The target is the small subunit of an assimilatory nitrite reductase [NAD(P)H] from Planctomycetota, or possibly one domain of it.

Target sequence: MSEFETVGKVSDFEENVGQAHPVNGRMVAVFMRNGEFSAIDDLCPHMGASLAEGHVEEDTVTCPWHAWRFCIKDGTWEDNPRVKVDSFEVRVVGEDVQVRVND

The starting design is a 74-residue minibinder: SNPVVANNERIMRNMELPPKLKRLVEELVEAETYEAKIRVLERILAEIDPKDPDYQFLSIVSNDMIELLRKLLQ

The predicted pose of the binder on its target:
């Protein structure tokens, strides 16, 4: 069972601004909206752009290279909900934002 | 292995697919060389209608992976 890893403090995150963090061998895009944190795979399946660098509007991030759109909460591709990138558990312990990536 | 290829393989394995496509995705994951992966991707593309919305993702990323793998072989 993989452990939660600290990726930053709550104060390090801005509304609708993603951050990419390596966690347990995966690159993870972490987002904050309305005080709520979420985490999905950072690699856009279309050519590997960083989703953390994408534009966030509502609960959707737009990939910066080819404008594919994913839900930041569950990783679902907007164009076909049968396709999703991995999403990961996020928690806040004290001031620490923590992510768990299971093998 | 290349992170984009590995990530797309993971997504493809999690998709609900007909048995023949499921077997091809497993062959893709198990292929040990980039050339072998390209050949499996070409077989995947031959099995799907690129205009079918259910297979749009598979069509796009299979073509992208072939292009990427060919560049990595150069």
């Amino acid at each position: 069972m993989s452990e939660f890893e600290t990726v930053g403090k709550v104060s390090d995150f801005e509304e609708n601004v993603g951050q990419a963090h390596p966690v347990n061998g995966r690159m993870v895009a972490v987002f904050m909206r309305n005080g709520e944190f979420s985490a999905i795979d950072d690699l856009c399946p279309h050519m590997g752009a960083s989703l953390a660098e994408g534009h966030v509007e509502e609960d959707t991030v737009t990939c910066p290279w080819h404008a594919w759109r994913f839900c930041i909460k569950d990783g679902t591709w907007e164009d076909n909900p049968r396709v999703k990138v991995d999403s990961f558990e996020v928690r806040v312990v004290g001031e620490d934002v923590q992510v768990r990536v299971n093998d | 292995s290349n992170p984009v290829v590995a990530n797309n393989e993971r997504i493809m394995r999690n998709m609900e697919l007909p048995p023949k496509l499921k077997r091809l995705v497993e062959e893709l994951v198990e292929a040990e060389t980039y050339e072998a992966k390209i050949r499996v991707l070409e077989r995947i593309l031959a099995e799907i209608d690129p205009k079918d919305p259910d297979y749009q993702f598979l069509s796009i990323v299979s073509n992208d992976m072939i292009e990427l793998l060919r560049k990595l072989l150069q």

The site consists mostly of loops. Target P45, M47, W68, W77 and V83 offer nonpolar surface, while R26, H46, N80 and R82 supply polar or charged groups. All structures and binding outcomes here are computed, and none is measured. Each design mutates the best binder so far, called the template.

## Design 1

What is the net effect on binding of N8→F, in helix 1?

Result: A large predicted loss. Binder N8 rests against target P45 and hydrogen bonds to its backbone. Phenylalanine is bulkier and cannot make that bond, which may be why no reliable bound pose emerges.

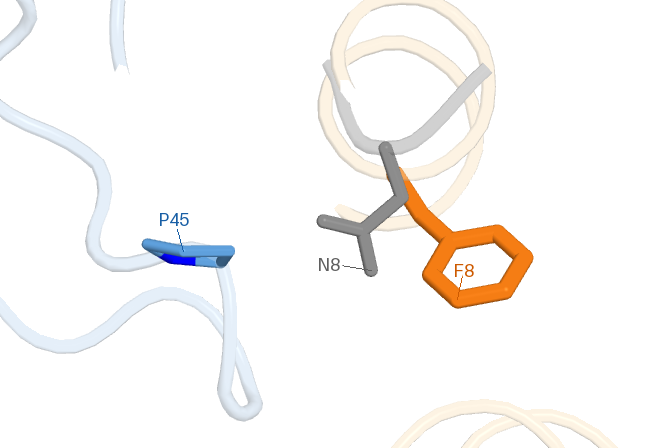
N8→F beside target P45, with the old side chain gray, the new one orange and target residues blue. The close-ups each come from a single predicted structure, whose polar contacts are dashed; only those that persist from model to model count as bonds in the text.

## Design 2

Does N8→Y/P53→Q improve binding, or is it a liability?

Result: It's a serious predicted liability, leaving the binder's placement uncertain. A ring replaces the amide bonded to target P45, and a loop proline that grazes target N80 is lost. Either mutation could contribute.

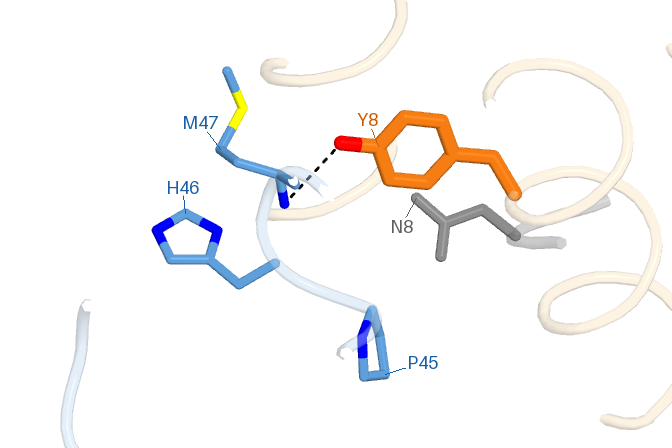
N8→Y with target P45, H46 and M47.

## Design 3

How does N8→L/Q56→F affect the bound state?

Result: The modelled bound state is greatly destabilised, with no dependable pose. Leucine is near asparagine in size, but its side chain cannot hydrogen bond to target P45. Binder Q56, in helix 4, has no consistent target contact, so position 8 is the likelier cause, though it is not isolated.

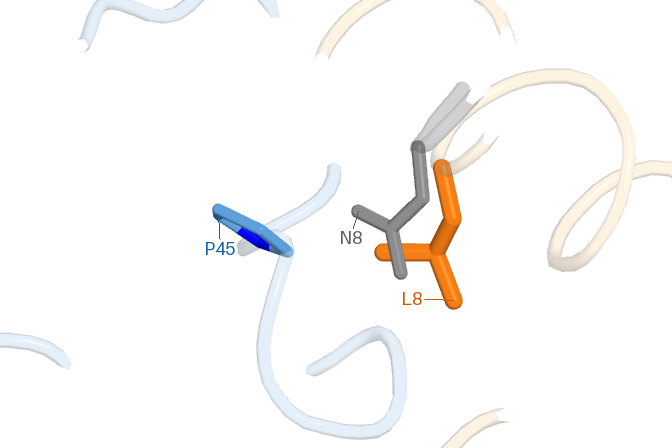
N8→L beside target P45.

## Design 4

What is the net effect of N7→Y/V61→M?

Result: A large loss in predicted binding. In the template, N7 in helix 1 hydrogen bonds to the backbone of target L43, and V61 in helix 4 touches target P45. The variant has no convincing pose, perhaps because one or both larger side chains crowd this loop.

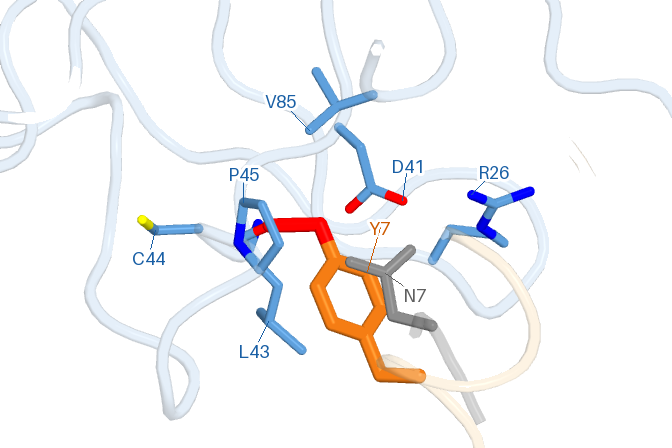
N7→Y with target R26, D41, L43, C44, P45 and V85.

## Design 5

Does N8→D help binding, or is it a liability?

Result: It's a predicted liability, and the pose becomes uncertain. Aspartate keeps asparagine's shape but is charged and cannot donate a hydrogen bond to the carbonyl of target P45. Shape alone appears insufficient here.

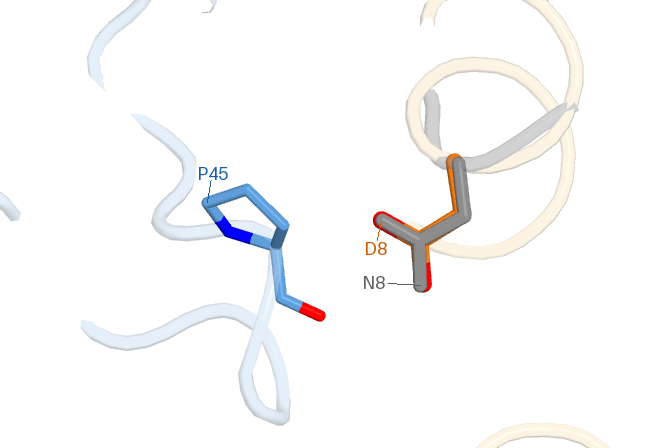
N8→D beside target P45.

## Design 6

How would you characterise the impact of I11→L/F57→W on the bound state?

Result: It is predicted to be strongly destabilised. Binder I11, in helix 1, lies against target P45 and V85, while F57, in helix 4, nestles among target P45, W68, W77 and V83. Both replacements are hydrophobic, yet no reliable pose remains, suggesting that shape matters at one or both positions.

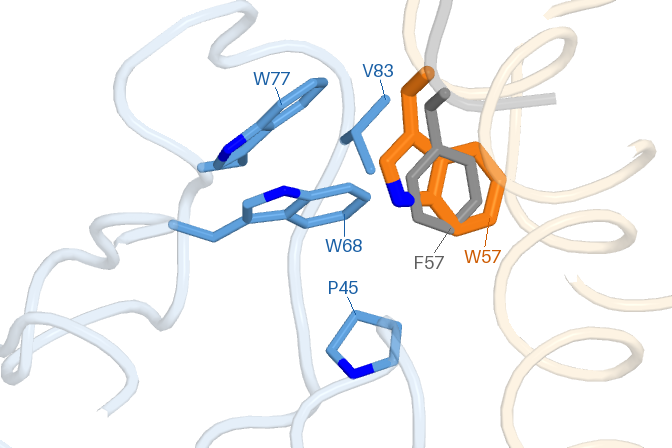
F57→W among target P45, W68, W77 and V83.

## Design 7

What does N8→Q/M15→A do to binding overall?

Result: A predicted net loss, with no trustworthy pose. Glutamine keeps the amide but may reach too far to bond with the backbone of target P45. Alanine removes most of a loop side chain that contacts target V83. The two effects cannot be separated.

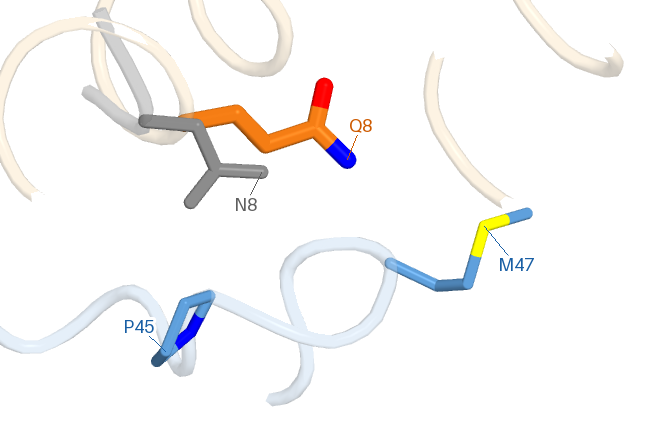
N8→Q with target P45 and M47.

## Design 8

Is N7→Q/M15→Q an improvement or a liability?

Result: It improves predicted binding and replaces the starting design as the template. Binder Q7 keeps the hydrogen bond to the backbone of target L43 and now also lies against L43 and P45, plausibly through its longer reach. Binder Q15 only brushes target R82 and V83, and I11 loses contact with target V85.

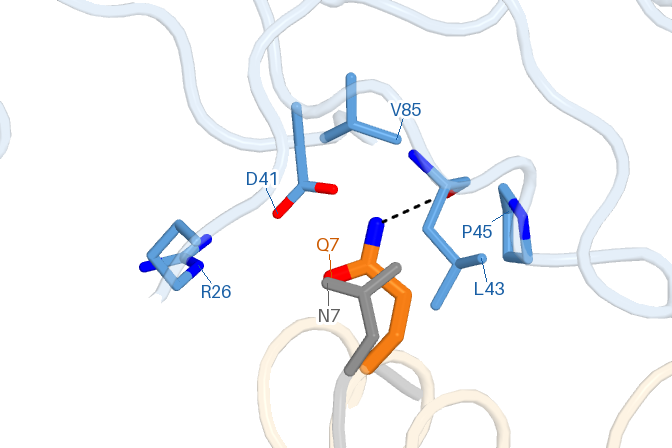
N7→Q with target R26, D41, L43, P45 and V85.

## Design 9

How does the bound state respond to Q15→M?

Result: It is greatly stabilised in the prediction, and this design becomes the template. Methionine again rests on target V83, whose nonpolar surface probably suits it better than an amide. Only N7→Q now differs from the start, so that mutation accounts for the gain over the starting design.

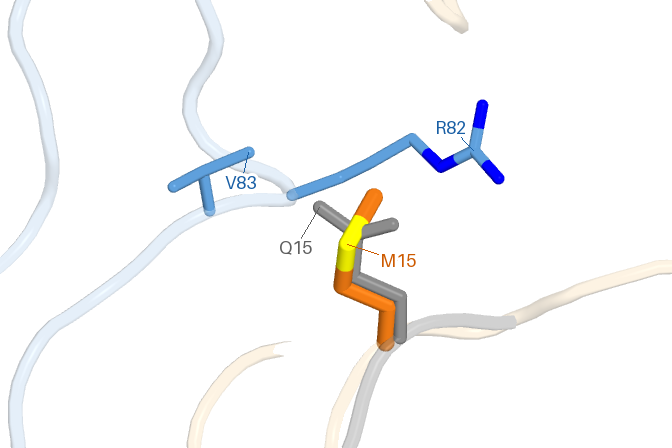
Q15→M beside target R82 and V83.

## Design 10

What is the net effect on binding of M15→I/Q56→E?

Result: A predicted net gain, and both mutations join the template. Binder I15 leans on target R82, whereas methionine meets V83. Binder D54 gains a hydrogen bond to target N80, and binder I60 gains contact with target H46. E56 sits near target D79, a pairing of like charges that does not explain the gain. Neither mutation can be credited alone.

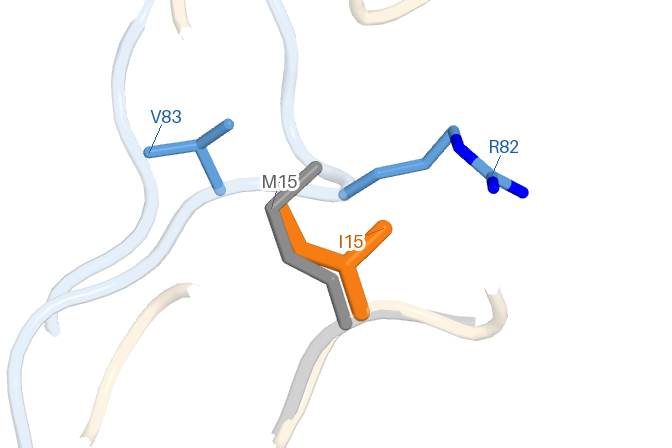
M15→I beside target R82 and V83.

## Design 11

Does D54→N/I60→K help binding or hinder it?

Result: It's a major predicted liability. Binder loop residue 54 keeps its hydrogen bond to target N80 but loses its salt bridge to R82, and binder I15 and E16 also let go of that arginine. In helix 4, K60 still contacts target H46 and W68 but brings a charge beside their rings. Either change may be costly.

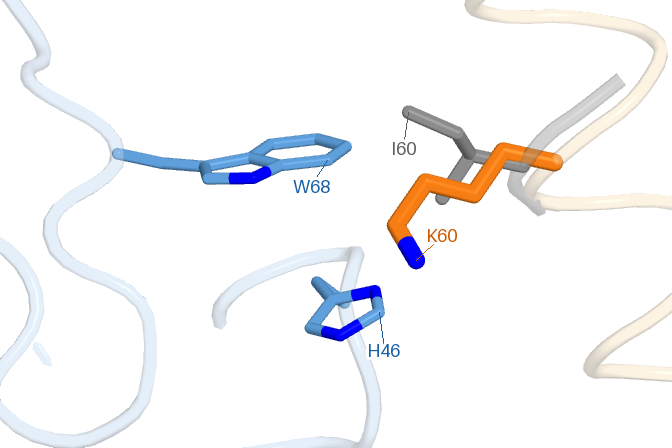
I60→K beside target H46 and W68.

## Design 12

What is the impact of I15→W on the bound state?

Result: The modelled complex is sharply destabilised. Tryptophan contacts target V83 instead of R82. Binder Q7 loses its hydrogen bond to target D41 and its contact with P45, and the backbone of binder P53 loses its bond to target N80. Since methionine also meets V83, the trouble is probably the ring's bulk shifting the interface.

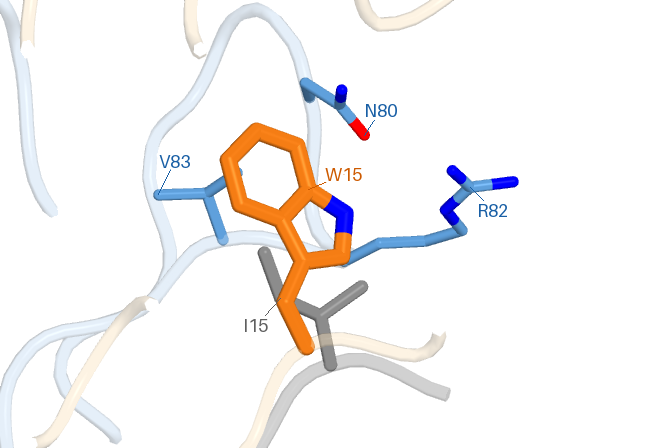
I15→W with target N80, R82 and V83.

## Design 13

What is the net effect of D54→E?

Result: A loss in predicted binding. Glutamate preserves the salt bridge to target R82 but not the hydrogen bond to N80. Binder I15, P53 and I60 also lose their respective contacts with target R82, N80 and H46. With the charge unchanged, the extra length seems to be the problem.

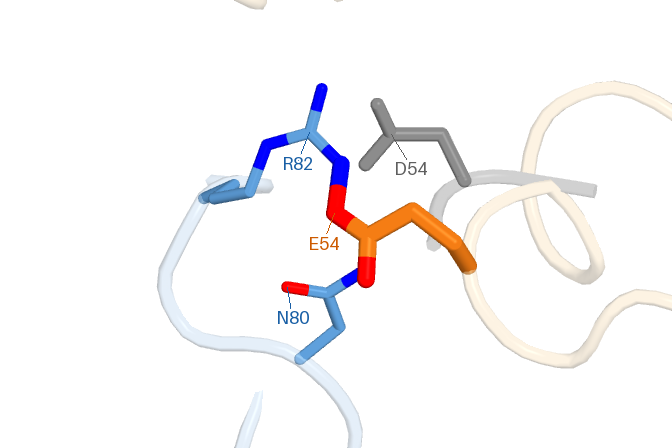
D54→E beside target N80 and R82.

## Design 14

Does I11→F improve binding, or is it a liability?

Result: It's predicted to be a severe liability. The template's I11 fits against target P45 and V83, whereas the variant cannot be placed reliably. A rigid ring may be too large for this space.

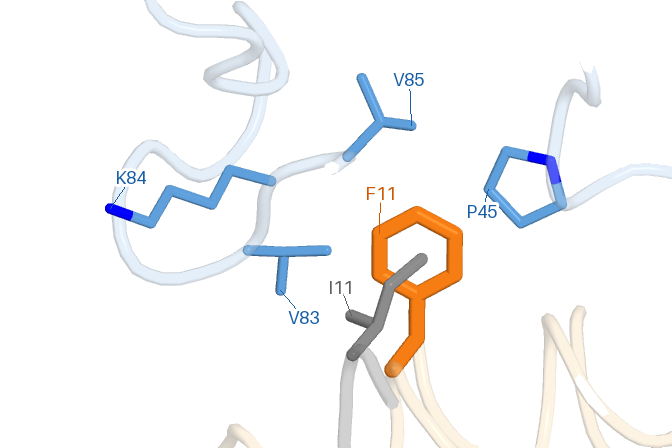
I11→F with target P45, V83, K84 and V85.

## Design 15

How would you characterise the impact of F57→E on the bound state?

Result: The computed bound state is heavily destabilised. Glutamate forms a salt bridge with target R82 and touches N80 and V83, but gives up phenylalanine's contacts with target P45, W68 and W77. Binder I15 and E16 also lose hold of R82. The new charge pair apparently cannot repay the lost packing.

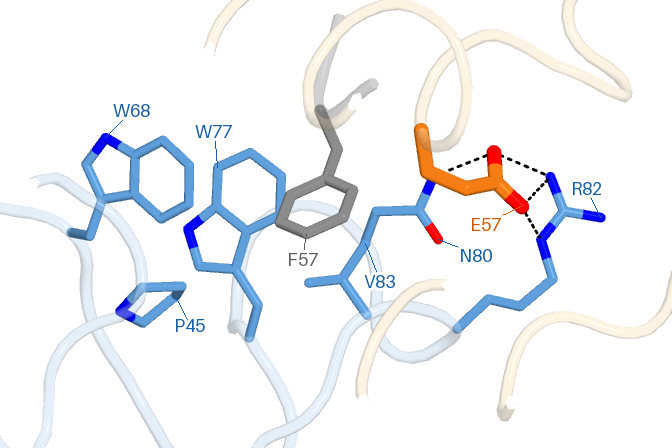
F57→E with target P45, W68, W77, N80, R82 and V83.

## Design 16

What does P53→L do to binding overall?

Result: A large predicted loss, with no credible pose. The backbone of binder P53 hydrogen bonds to target N80. Leucine could in principle do the same, so proline may matter because its rigidity holds the loop in position.

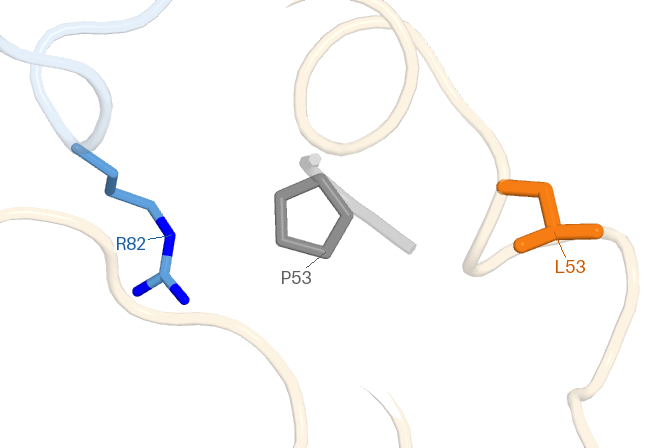
P53→L near target R82, with the variant laid onto the template's pose.

## What the target wants

The best binder overall is design 10: SNPVVAQNERIMRNIELPPKLKRLVEELVEAETYEAKIRVLERILAEIDPKDPDYEFLSIVSNDMIELLRKLLQ

It carries N7→Q/M15→I/Q56→E, has a confidently modelled interface and is predicted to bind far better than the start.

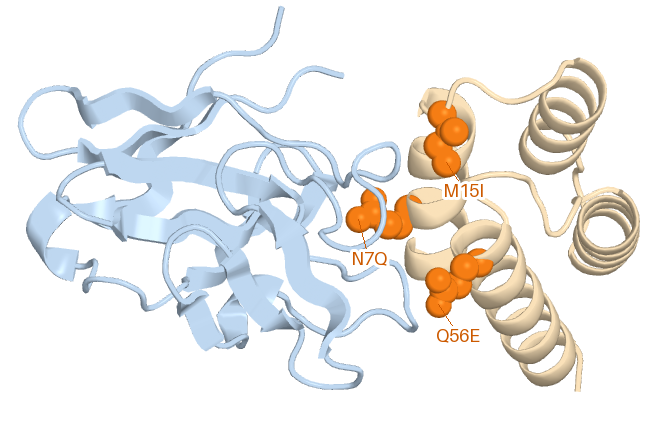
The whole final complex, with the target pale blue, the binder pale orange and the side chains that differ from the start as orange spheres.

Around target P45, the predictions favor amides of particular lengths on binder helix 1. Glutamine at 7 reaches target D41 and the L43 backbone, and asparagine at 8 bonds to the P45 backbone. Every design that replaces N8 fares worse. Against the nonpolar patch of target P45, W68, W77 and V83, they favor keeping binder I11 and F57. Binder I60 adds packing nearby, though it is never changed alone, and the contacts of binder V4 and D64 with target M47 are untested.

Near target N80 and R82, the predictions favor proline at binder position 53, the short acidic aspartate at 54 and a medium-sized nonpolar residue at 15. The separate value of E56 is unknown. They argue against aromatic rings at 8, 11 or 15, glutamine at 15, a longer acid at 54, and trading the aromatic packing at 57 for a salt bridge.